The target was an antibiotic biosynthesis monooxygenase from Acetobacteraceae: MMSEPVYLTAIIEVAPQHADQADRAMQDCIAHSRKEKACQRYFIYRDLEKPGRFVANEIWASSEGLDAHSASPHFQALIATLKTLSAKIEIMKVSPIEPQA

The starting binder was an antibody Fv, with a heavy and a light variable domain: VH: DVQLQESGPSLVKPSQTLSLTCSVTGDPFNQFINSWIRKFPGNRLEYMGFVGLTGRAKYNPSLKSRISITRDTSKNQYYLDLNSVTTEDTATYYCANQNLRYWGQGTLVTVSA VL: DIVLTQSPATLSVTPGNSVSLSCRASQSIDNLLHWYQQKSHESPRLLIKYASQLLSGIPSRFSGSGSGTDFTLSINSVETEDFGMYFCQQSKDLLYTFGGGTKLEIK

Folding the sequences together gives this model.
């Protein structure tokens, strides 16, 4: 099957006092994720109006590439840290809206 | 604090479909990716497959024509269907998270006429 | 697929002695090898991830080593609670495989 890119947006929330710890864990995961062959985009942003809320935007070359990412040591390390911080995570599989040609 | 629990029938007749449910509580991260594993008499473990983050599943090639793994993220439930069972499918069935850190208690399914 | 061969199949030991369990992969799996313990009537319990990383809560008498194709689980001074089955599992391929297991039993 010809692979199709997978687009993800995630909202991650921790208590405000945990925001810096979450940020540090995310920095390591960002650095390693961007080295993955299938990673086309990997950014995590802080919400400037809600301390402790983060937004991730990701593009993966294929569903298989995303599966490999989710099994990776760096992603698993981030998830473990976020669990200790009682994070809430919402993941949205999304499709880009394209302008009409 | 993560708990997985398998449920379903303990006895299935040959040629029928074995259907199991995995219920996950205590850790919403596990609601996205779930694995099924079985242990045969004689202590051999077989990884059956998983459903990935996109909702697409991947299956052990030895089972791919008979197996379906699906999910309902609103209920935090994962489902295993194994079609056309034989006595060789008698095993203890487990669900687990992606890195196999957390396992259910397992449910013994006997396939017998 | 990646075949994991565990040896010996059965290991009889007197409590207090030390043992080593072997897992050999049919091809290099880097450090993506994990060890589980399964006691009678229990689910598998992850002991060691990535060949050598001991999980929190696992006694320090357990250790793991190896990379590539040859891996070892060591138990220093075996205790009676350690008897049971031990499995290795690879995660190089997302369709995981397990070794055939080693039964650790009292001598």
């Amino acid at each position: 099957m010809m692979s199709e890119p997978v687009y993800l947006t995630a909202i991650i929330e921790v208590a405000p006092q945990h925001a810096d710890q979450a940020d540090r864990a995310m920095q390591d995961c960002i650095a390693h994720s961007r080295k993955e062959k299938a990673c086309q985009r990997y950014f995590i942003y802080r919400d400037l109006e809600k301390p402790g809320r983060f937004v991730a935007n990701e593009i993966w070359a294929s569903s298989e590439g995303l599966d490999a990412h989710s099994a990776s040591p760096h992603f698993q390390a981030l998830i473990a840290t976020l669990k200790t911080l009682s994070a809430k995570i919402e993941i949205m599989k999304v499709s880009p809206i394209e302008p009409q040609a | 604090d993560v708990q997985l629990q398998e449920s379903g029938p303990s006895l299935v007749k040959p040629s029928q479909t074995l259907s199991l449910t995995c219920s996950v509580t205590g850790d919403p991260f596990n609601q996205f990716i779930n694995s099924w594993i079985r242990k045969f008499p004689g202590n051999r473990l077989e990884y059956m497959g998983f459903v990935g983050l996109t909702g697409r599943a991947k299956y052990n090639p030895s089972l791919k024509s008979r197996i379906s793994i699906t999910r309902d993220t609103s209920k935090n439930q994962y489902y295993l269907d194994l079609n056309s069972v034989t006595t060789e499918d008698t095993a203890t069935y487990y669900c687990a998270n992606q890195n196999l850190r957390y396992w259910g208690q397992g449910t013994l399914v006997t396939v017998s006429a | 697929d990646i075949v994991l061969t565990q040896s010996p199949a059965t290991l009889s030991v007197t409590p207090g002695n030390s043992v080593s369990l072997s897992c050999r992969a049919s091809q290099s799996i880097d450090n993506l090898l994990h060890w589980y313990q399964q006691k009678s009537h229990e689910s598998p319990r992850l002991l060691i991830k990535y060949a050598s990383q001991l999980l929190s809560g696992i006694p320090s008498r357990f250790s793991g080593s190896g990379s590539g194709t040859d891996f070892t689980l060591s138990i220093n001074s075996v205790e009676t609670e350690d008897f049971g089955m031990y499995f290795c599992q690879q995660s190089k391929d997302l369709l995981y495989t397990f070794g055939g297991g080693t039964k650790l039993e009292i001598k």

The site combined a helical stretch of the target, from S63 to K83, with strand residues including V6, I89, I91 and K93. Heavy CDR-H2 met target V6, S63, L66 and D67, while heavy F29 of CDR-H1 rested on target I79 and I89. Heavy CDR-H3 made hydrogen bonds to target S70, Q76 and K83, and the light chain covered target D67, A68 and P73. Antibody residues are labelled heavy or light and numbered sequentially along each chain, not by a standard antibody scheme.

All structures and binding outcomes described here came from computation, and none was measured.

## Round 1: heavy G52P

Heavy G52P ranked far worse than the starting design. The glycine, in CDR-H2, had only grazed target D67, and the proline variant could not be placed reliably on the target. Proline adds a ring and restricts the backbone, so the loop may have needed the small size or conformational freedom of glycine.

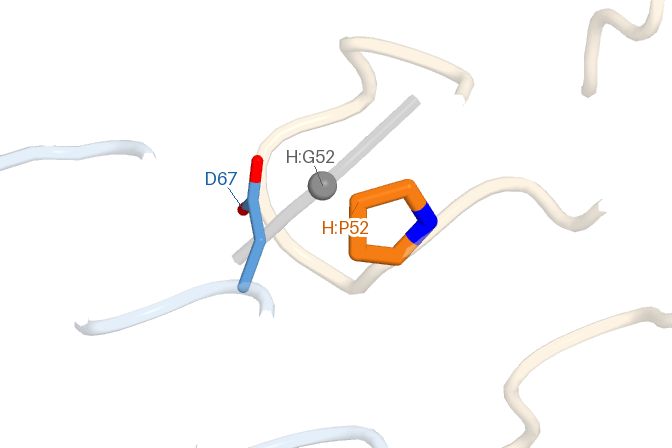
Heavy G52P beside target D67, with the old side chain in gray, the new one in orange and target residues in blue, as in all the close-ups. Here and below, any dashes link polar atoms that lie close in one sampled model; some don't hold up in repeat predictions, and the text doesn't count them.

## Round 2: heavy F29W

Heavy F29W gave a better predicted binder and became the working design. In CDR-H1, phenylalanine had lain against target I79 and I89. Tryptophan kept both contacts and extended to target L82 and K83. Its larger ring probably buried more of this hydrophobic patch, enough to outweigh the loss of a hydrogen bond between heavy Q98 and target S70.

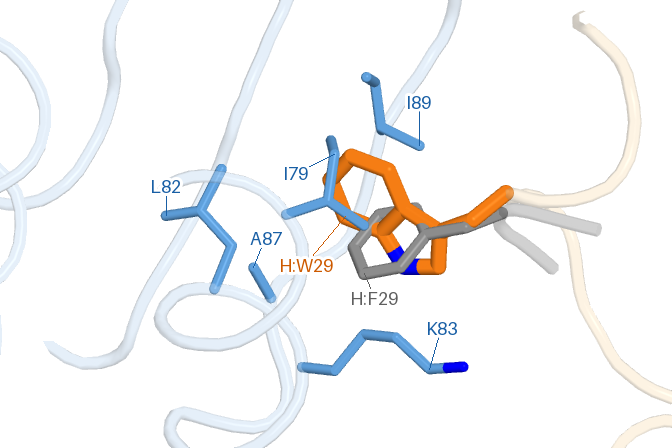
Heavy F29W with target I79, L82, K83, A87 and I89.

## Round 3: light L94H

With light L94H, predicted affinity was far lower than for the working design. The leucine of CDR-L3 had rested against target D67 and A68, whereas histidine yielded no dependable model of the complex. A flat, polar ring may have been a poor replacement for a branched hydrocarbon against this helix.

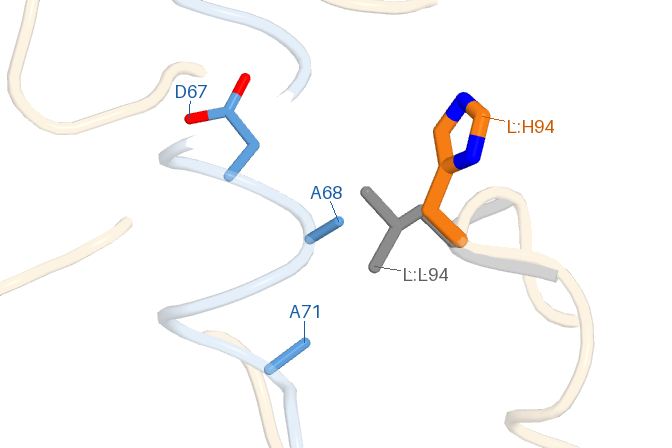
Light L94H laid onto the earlier design's pose, with target D67, A68 and A71.

## Round 4: light L94Y

Light L94Y ranked far worse, and its position on the target was uncertain. Tyrosine offers more hydrophobic surface than histidine, but both are rigid rings with a polar group. Together the two results suggested that the space beside target D67 and A68 suited the aliphatic shape of leucine, which was retained.

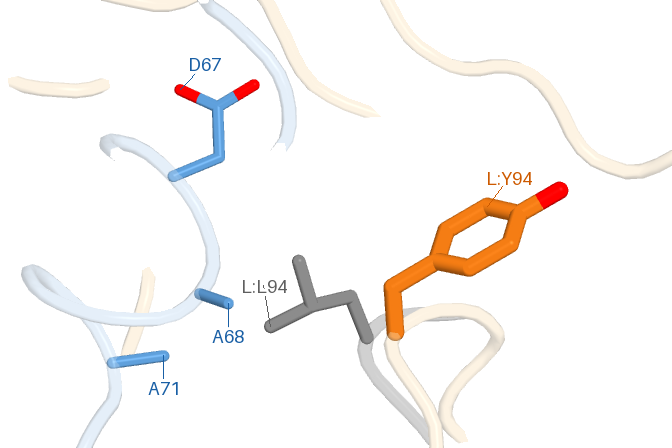
Light L94Y laid onto the earlier design's pose, with target D67, A68 and A71.

## Round 5: heavy F32D

Heavy F32D left predicted affinity about unchanged and was not adopted. This CDR-H1 phenylalanine had contacted target S70, F75 and I91, while aspartate made only marginal contact with target K83. Attraction to the lysine might have offered some compensation, but no salt bridge appeared, and the contacts did not explain why losing the ring cost so little.

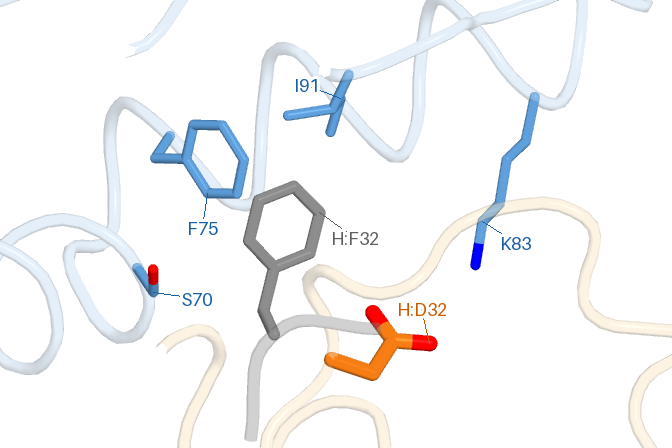
Heavy F32D with target S70, F75, K83 and I91.

## Round 6: heavy I33F

The heavy I33F variant ranked about level with the working design. Isoleucine at this CDR-H1 position had brushed target D67 and S70, and phenylalanine did the same. The extra bulk apparently found no useful surface on these polar residues, and isoleucine stayed.

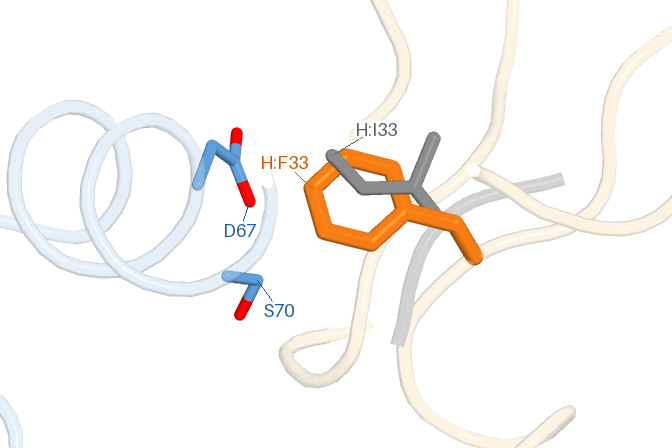
Heavy I33F with target D67 and S70.

## Round 7: heavy T54G

Heavy T54G produced a far poorer predicted binder, with no well-defined binding arrangement. The CDR-H2 threonine had contacted target V6 and S63 and formed a hydrogen bond to the serine. Its methyl and hydroxyl groups suit such a mixed surface. Glycine removed both and may also have loosened the loop.

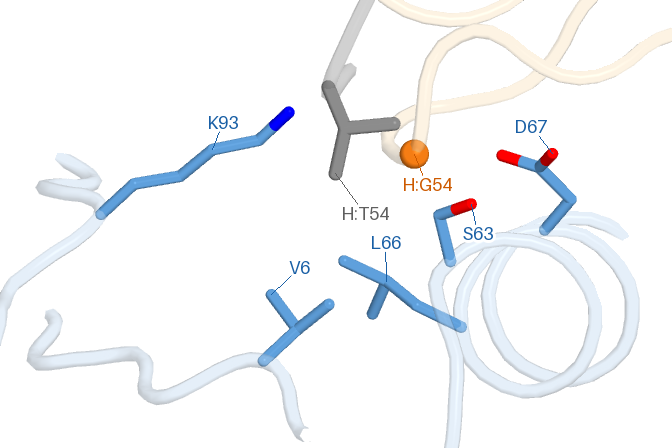
Heavy T54G with target V6, S63, L66, D67 and K93.

## Round 8: heavy F32R

Predicted affinity was lower with heavy F32R. In place of the ring's contacts with target S70, F75 and I91, arginine kept only a faint contact with I91. Since aspartate had been tolerated, neither loss of the ring nor charge as such accounted for the decline. A long, positive side chain may have been unwelcome in the neighbourhood of target K83.

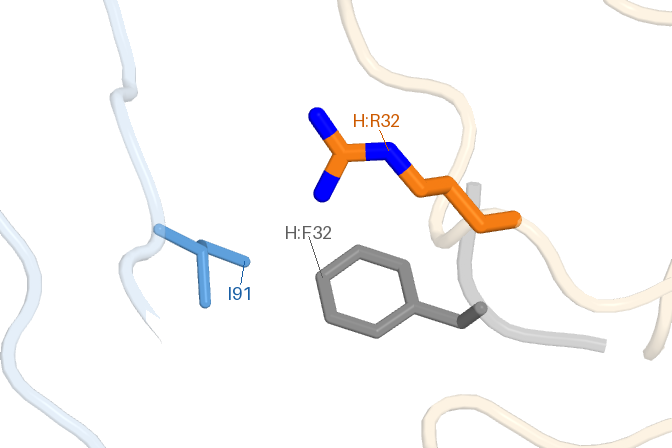
Heavy F32R, with the old binder laid onto the new pose and target I91 drawn.

## Round 9: heavy Q98H

Heavy Q98H ranked far below the working design. Glutamine in CDR-H3 had lain along target S70 and A71, and with histidine no reliable complex emerged. These small residues leave the helix surface close at hand, and a rigid ring may have been harder to accommodate there than a flexible amide side chain.

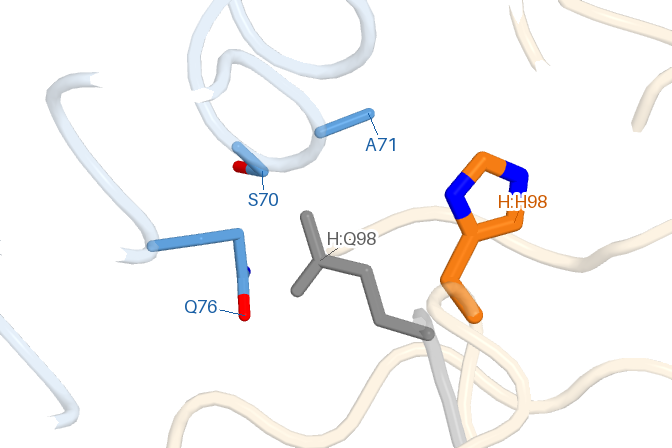
Heavy Q98H laid onto the earlier design's pose, with target S70, A71 and Q76.

## Round 10: heavy Q98T

Heavy Q98T raised predicted affinity and joined heavy F29W in the working design. Glutamine's close contacts with target S70 and A71 gave way to light ones with S70, A71 and Q76. The gain was therefore not evident from the contacts at this position. A compact, branched side chain may have let the neighbouring loops settle more comfortably against the target.

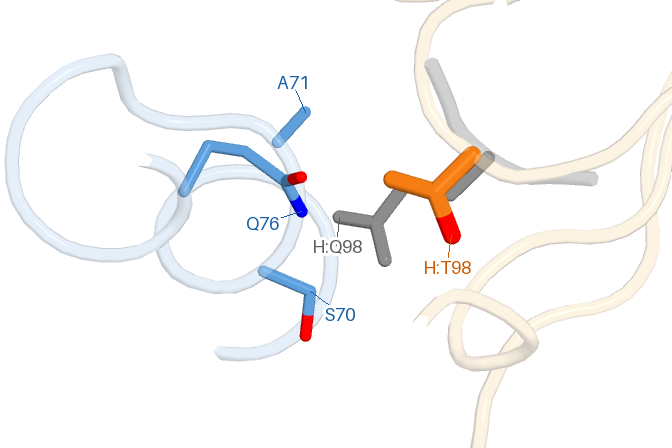
Heavy Q98T with target S70, A71 and Q76.

## Round 11: heavy T98S

Heavy T98S was a far poorer predicted binder than the new working design. Of threonine's light contacts with target S70, A71 and Q76, serine preserved only the last. Heavy N99 gained contact with target Q76, but heavy F32 lost its contact with target I79. Serine is threonine without the methyl group, so that group probably filled a small space or steadied the loop, and smallness alone was not enough.

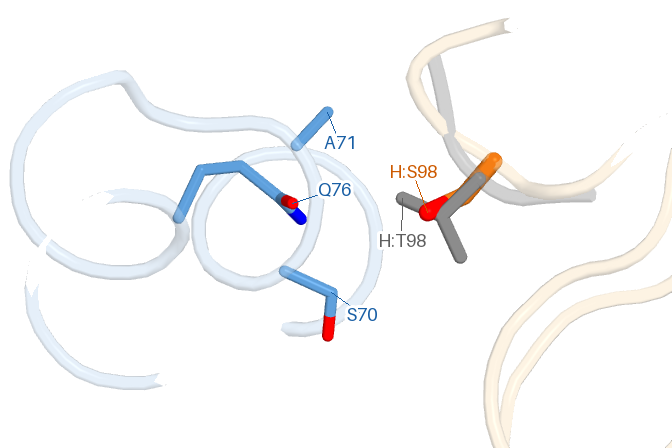
Heavy T98S with target S70, A71 and Q76.

## Round 12: heavy F32A

Heavy F32A ranked far worse and gave no trustworthy model of the complex. Phenylalanine by then reached target S70, F75, I79 and I91, a largely hydrophobic group that alanine is too short to span. Lost packing was a plausible cause but an incomplete one, since aspartate had given up the ring without penalty. That earlier variant still carried heavy Q98, so the two were not strictly comparable.

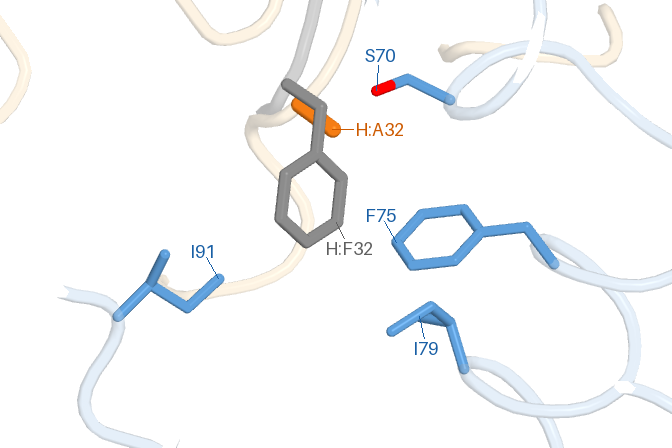
Heavy F32A with target S70, F75, I79 and I91.

## Round 13: heavy T98R

Predicted affinity fell steeply with heavy T98R, and the binding geometry became uncertain. Threonine had sat lightly against target S70, A71 and Q76, none of which offers a negative charge to arginine. Taken together, the variants suggested a narrow steric preference: histidine and arginine were too bulky, serine too small, glutamine acceptable and threonine a closer fit.

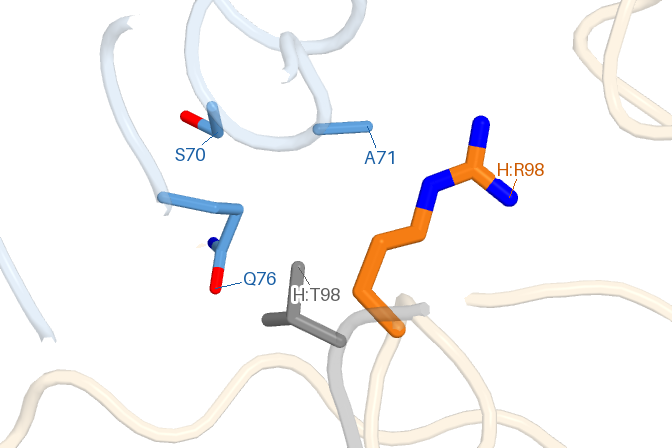
Heavy T98R laid onto the earlier design's pose, with target S70, A71 and Q76.

## Round 14: heavy R56N

The heavy R56N substitution ranked far worse. Asparagine kept this CDR-H2 position's contact with target S63 and added hydrogen bonds to target D67, one involving backbone, while heavy N99 gained contact with target Q76. However, heavy D1 lost its salt bridge to target K83, heavy F32 its contact with target I79, and heavy T54 its hydrogen bond to target S63. The new local bonds seemed to come with a shift that weakened the wider interface.

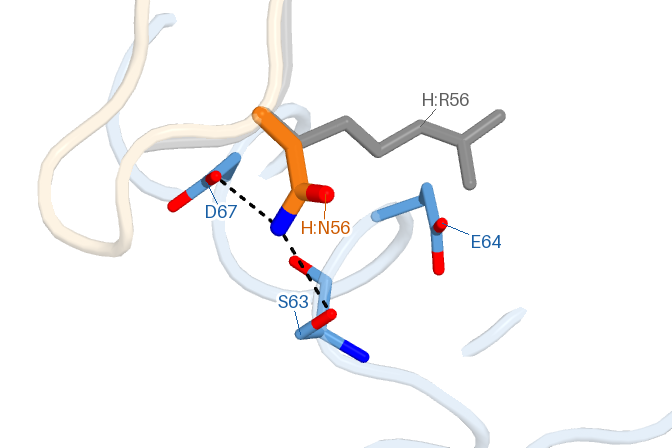
Heavy R56N, with the old binder laid onto the new pose and target S63, E64 and D67 drawn.

## Round 15: light Y50G

Light Y50G made the design a poorer predicted binder. The tyrosine of CDR-L2 had rested on target P73, and glycine had no lasting contact with the target. Aromatic faces stack well against proline rings, and losing that interaction was the likely cost.

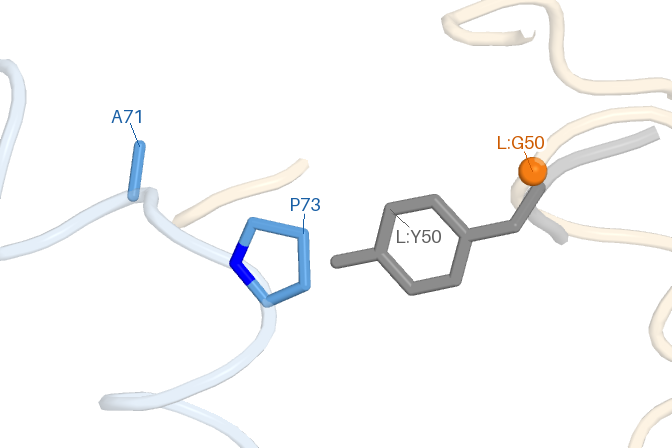
Light Y50G with target A71 and P73.

## Round 16: light Y50V

Light Y50V ranked worse than the working design. Valine only skimmed target P73, where tyrosine had made firm contact. Read alongside the glycine result, this suggested that a short hydrophobic side chain could not replace the reach and flat face of the ring. Tyrosine was kept.

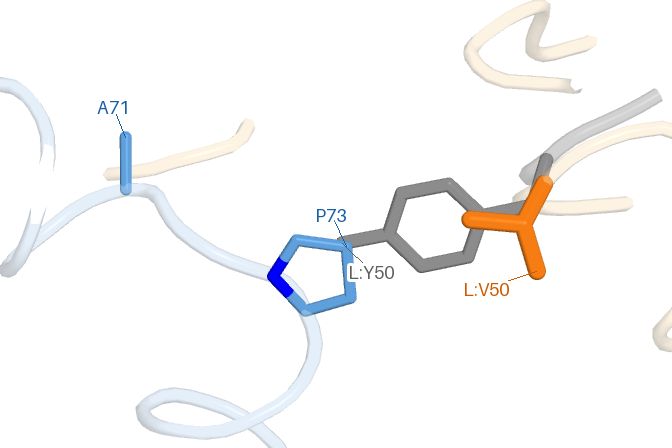
Light Y50V with target A71 and P73.

## Round 17: heavy R56Y

With heavy R56Y, predicted affinity was higher, and the substitution was carried forward. Arginine had lain against target S63. Tyrosine covered both S63 and E64 and formed a hydrogen bond to the glutamate, while heavy K58 also came into contact with target E64. Unlike the short asparagine, tyrosine probably supplied both a broad packing surface and a donor with the right reach, without the losses elsewhere.

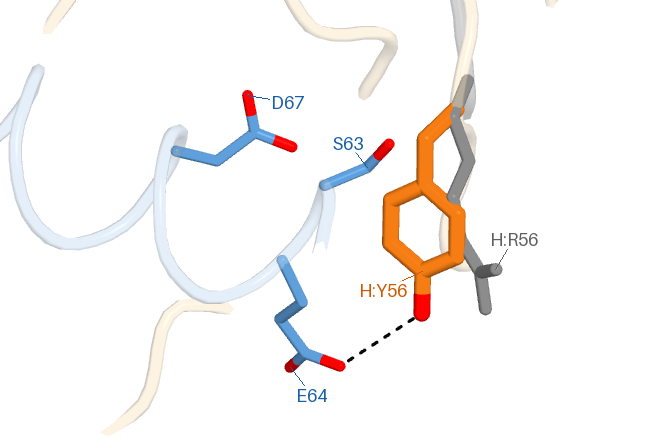
Heavy R56Y with target S63, E64 and D67.

## The final design and the target's preferences

The best design carried heavy F29W+Q98T+R56Y, ranked far better than the start and had a confidently modelled interface.

Its sequence was: VH: DVQLQESGPSLVKPSQTLSLTCSVTGDPWNQFINSWIRKFPGNRLEYMGFVGLTGYAKYNPSLKSRISITRDTSKNQYYLDLNSVTTEDTATYYCANTNLRYWGQGTLVTVSA VL: DIVLTQSPATLSVTPGNSVSLSCRASQSIDNLLHWYQQKSHESPRLLIKYASQLLSGIPSRFSGSGSGTDFTLSINSVETEDFGMYFCQQSKDLLYTFGGGTKLEIK

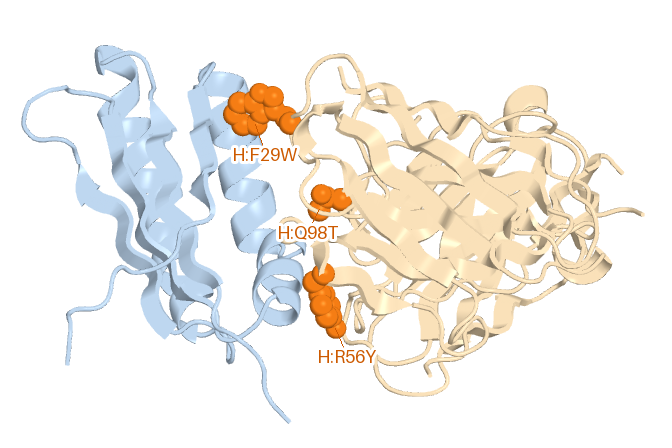
The whole final complex, with the target in pale blue, the binder in pale orange and the side chains that differ from the start as orange spheres.

The predictions favored aromatic coverage of the target's hydrophobic patch, with heavy W29 over target I79, K83 and I89, and heavy F32 against target S70, F75, I79 and I91. Tryptophan was preferred to phenylalanine at heavy 29. The requirement at heavy 32 was less clear, since aspartate was tolerated while arginine and alanine were not.

Around target S63 and E64, the models favored side chains that combine packing with hydrogen bonding: threonine at heavy 54 and tyrosine at heavy 56, supported by a salt bridge from heavy K58 to target E64. In the same loop, heavy F50 lay against target D67, and heavy L53 against target L8 and L66, though neither was varied. Further along the helical face, the preferences were a compact, branched threonine at heavy 98, an aliphatic leucine at light 94 and an aromatic ring at light 50 over target P73.

The predictions argued against proline at heavy 52, glycine at heavy 54, asparagine at heavy 56, and histidine, arginine or serine at heavy 98. They also disfavored polar rings at light 94 and small side chains at light 50, and extra bulk at heavy 33 brought nothing. Overall, they favored side chains matched in shape to each part of the surface, with new hydrogen bonds helping when the rest of the interface stayed intact.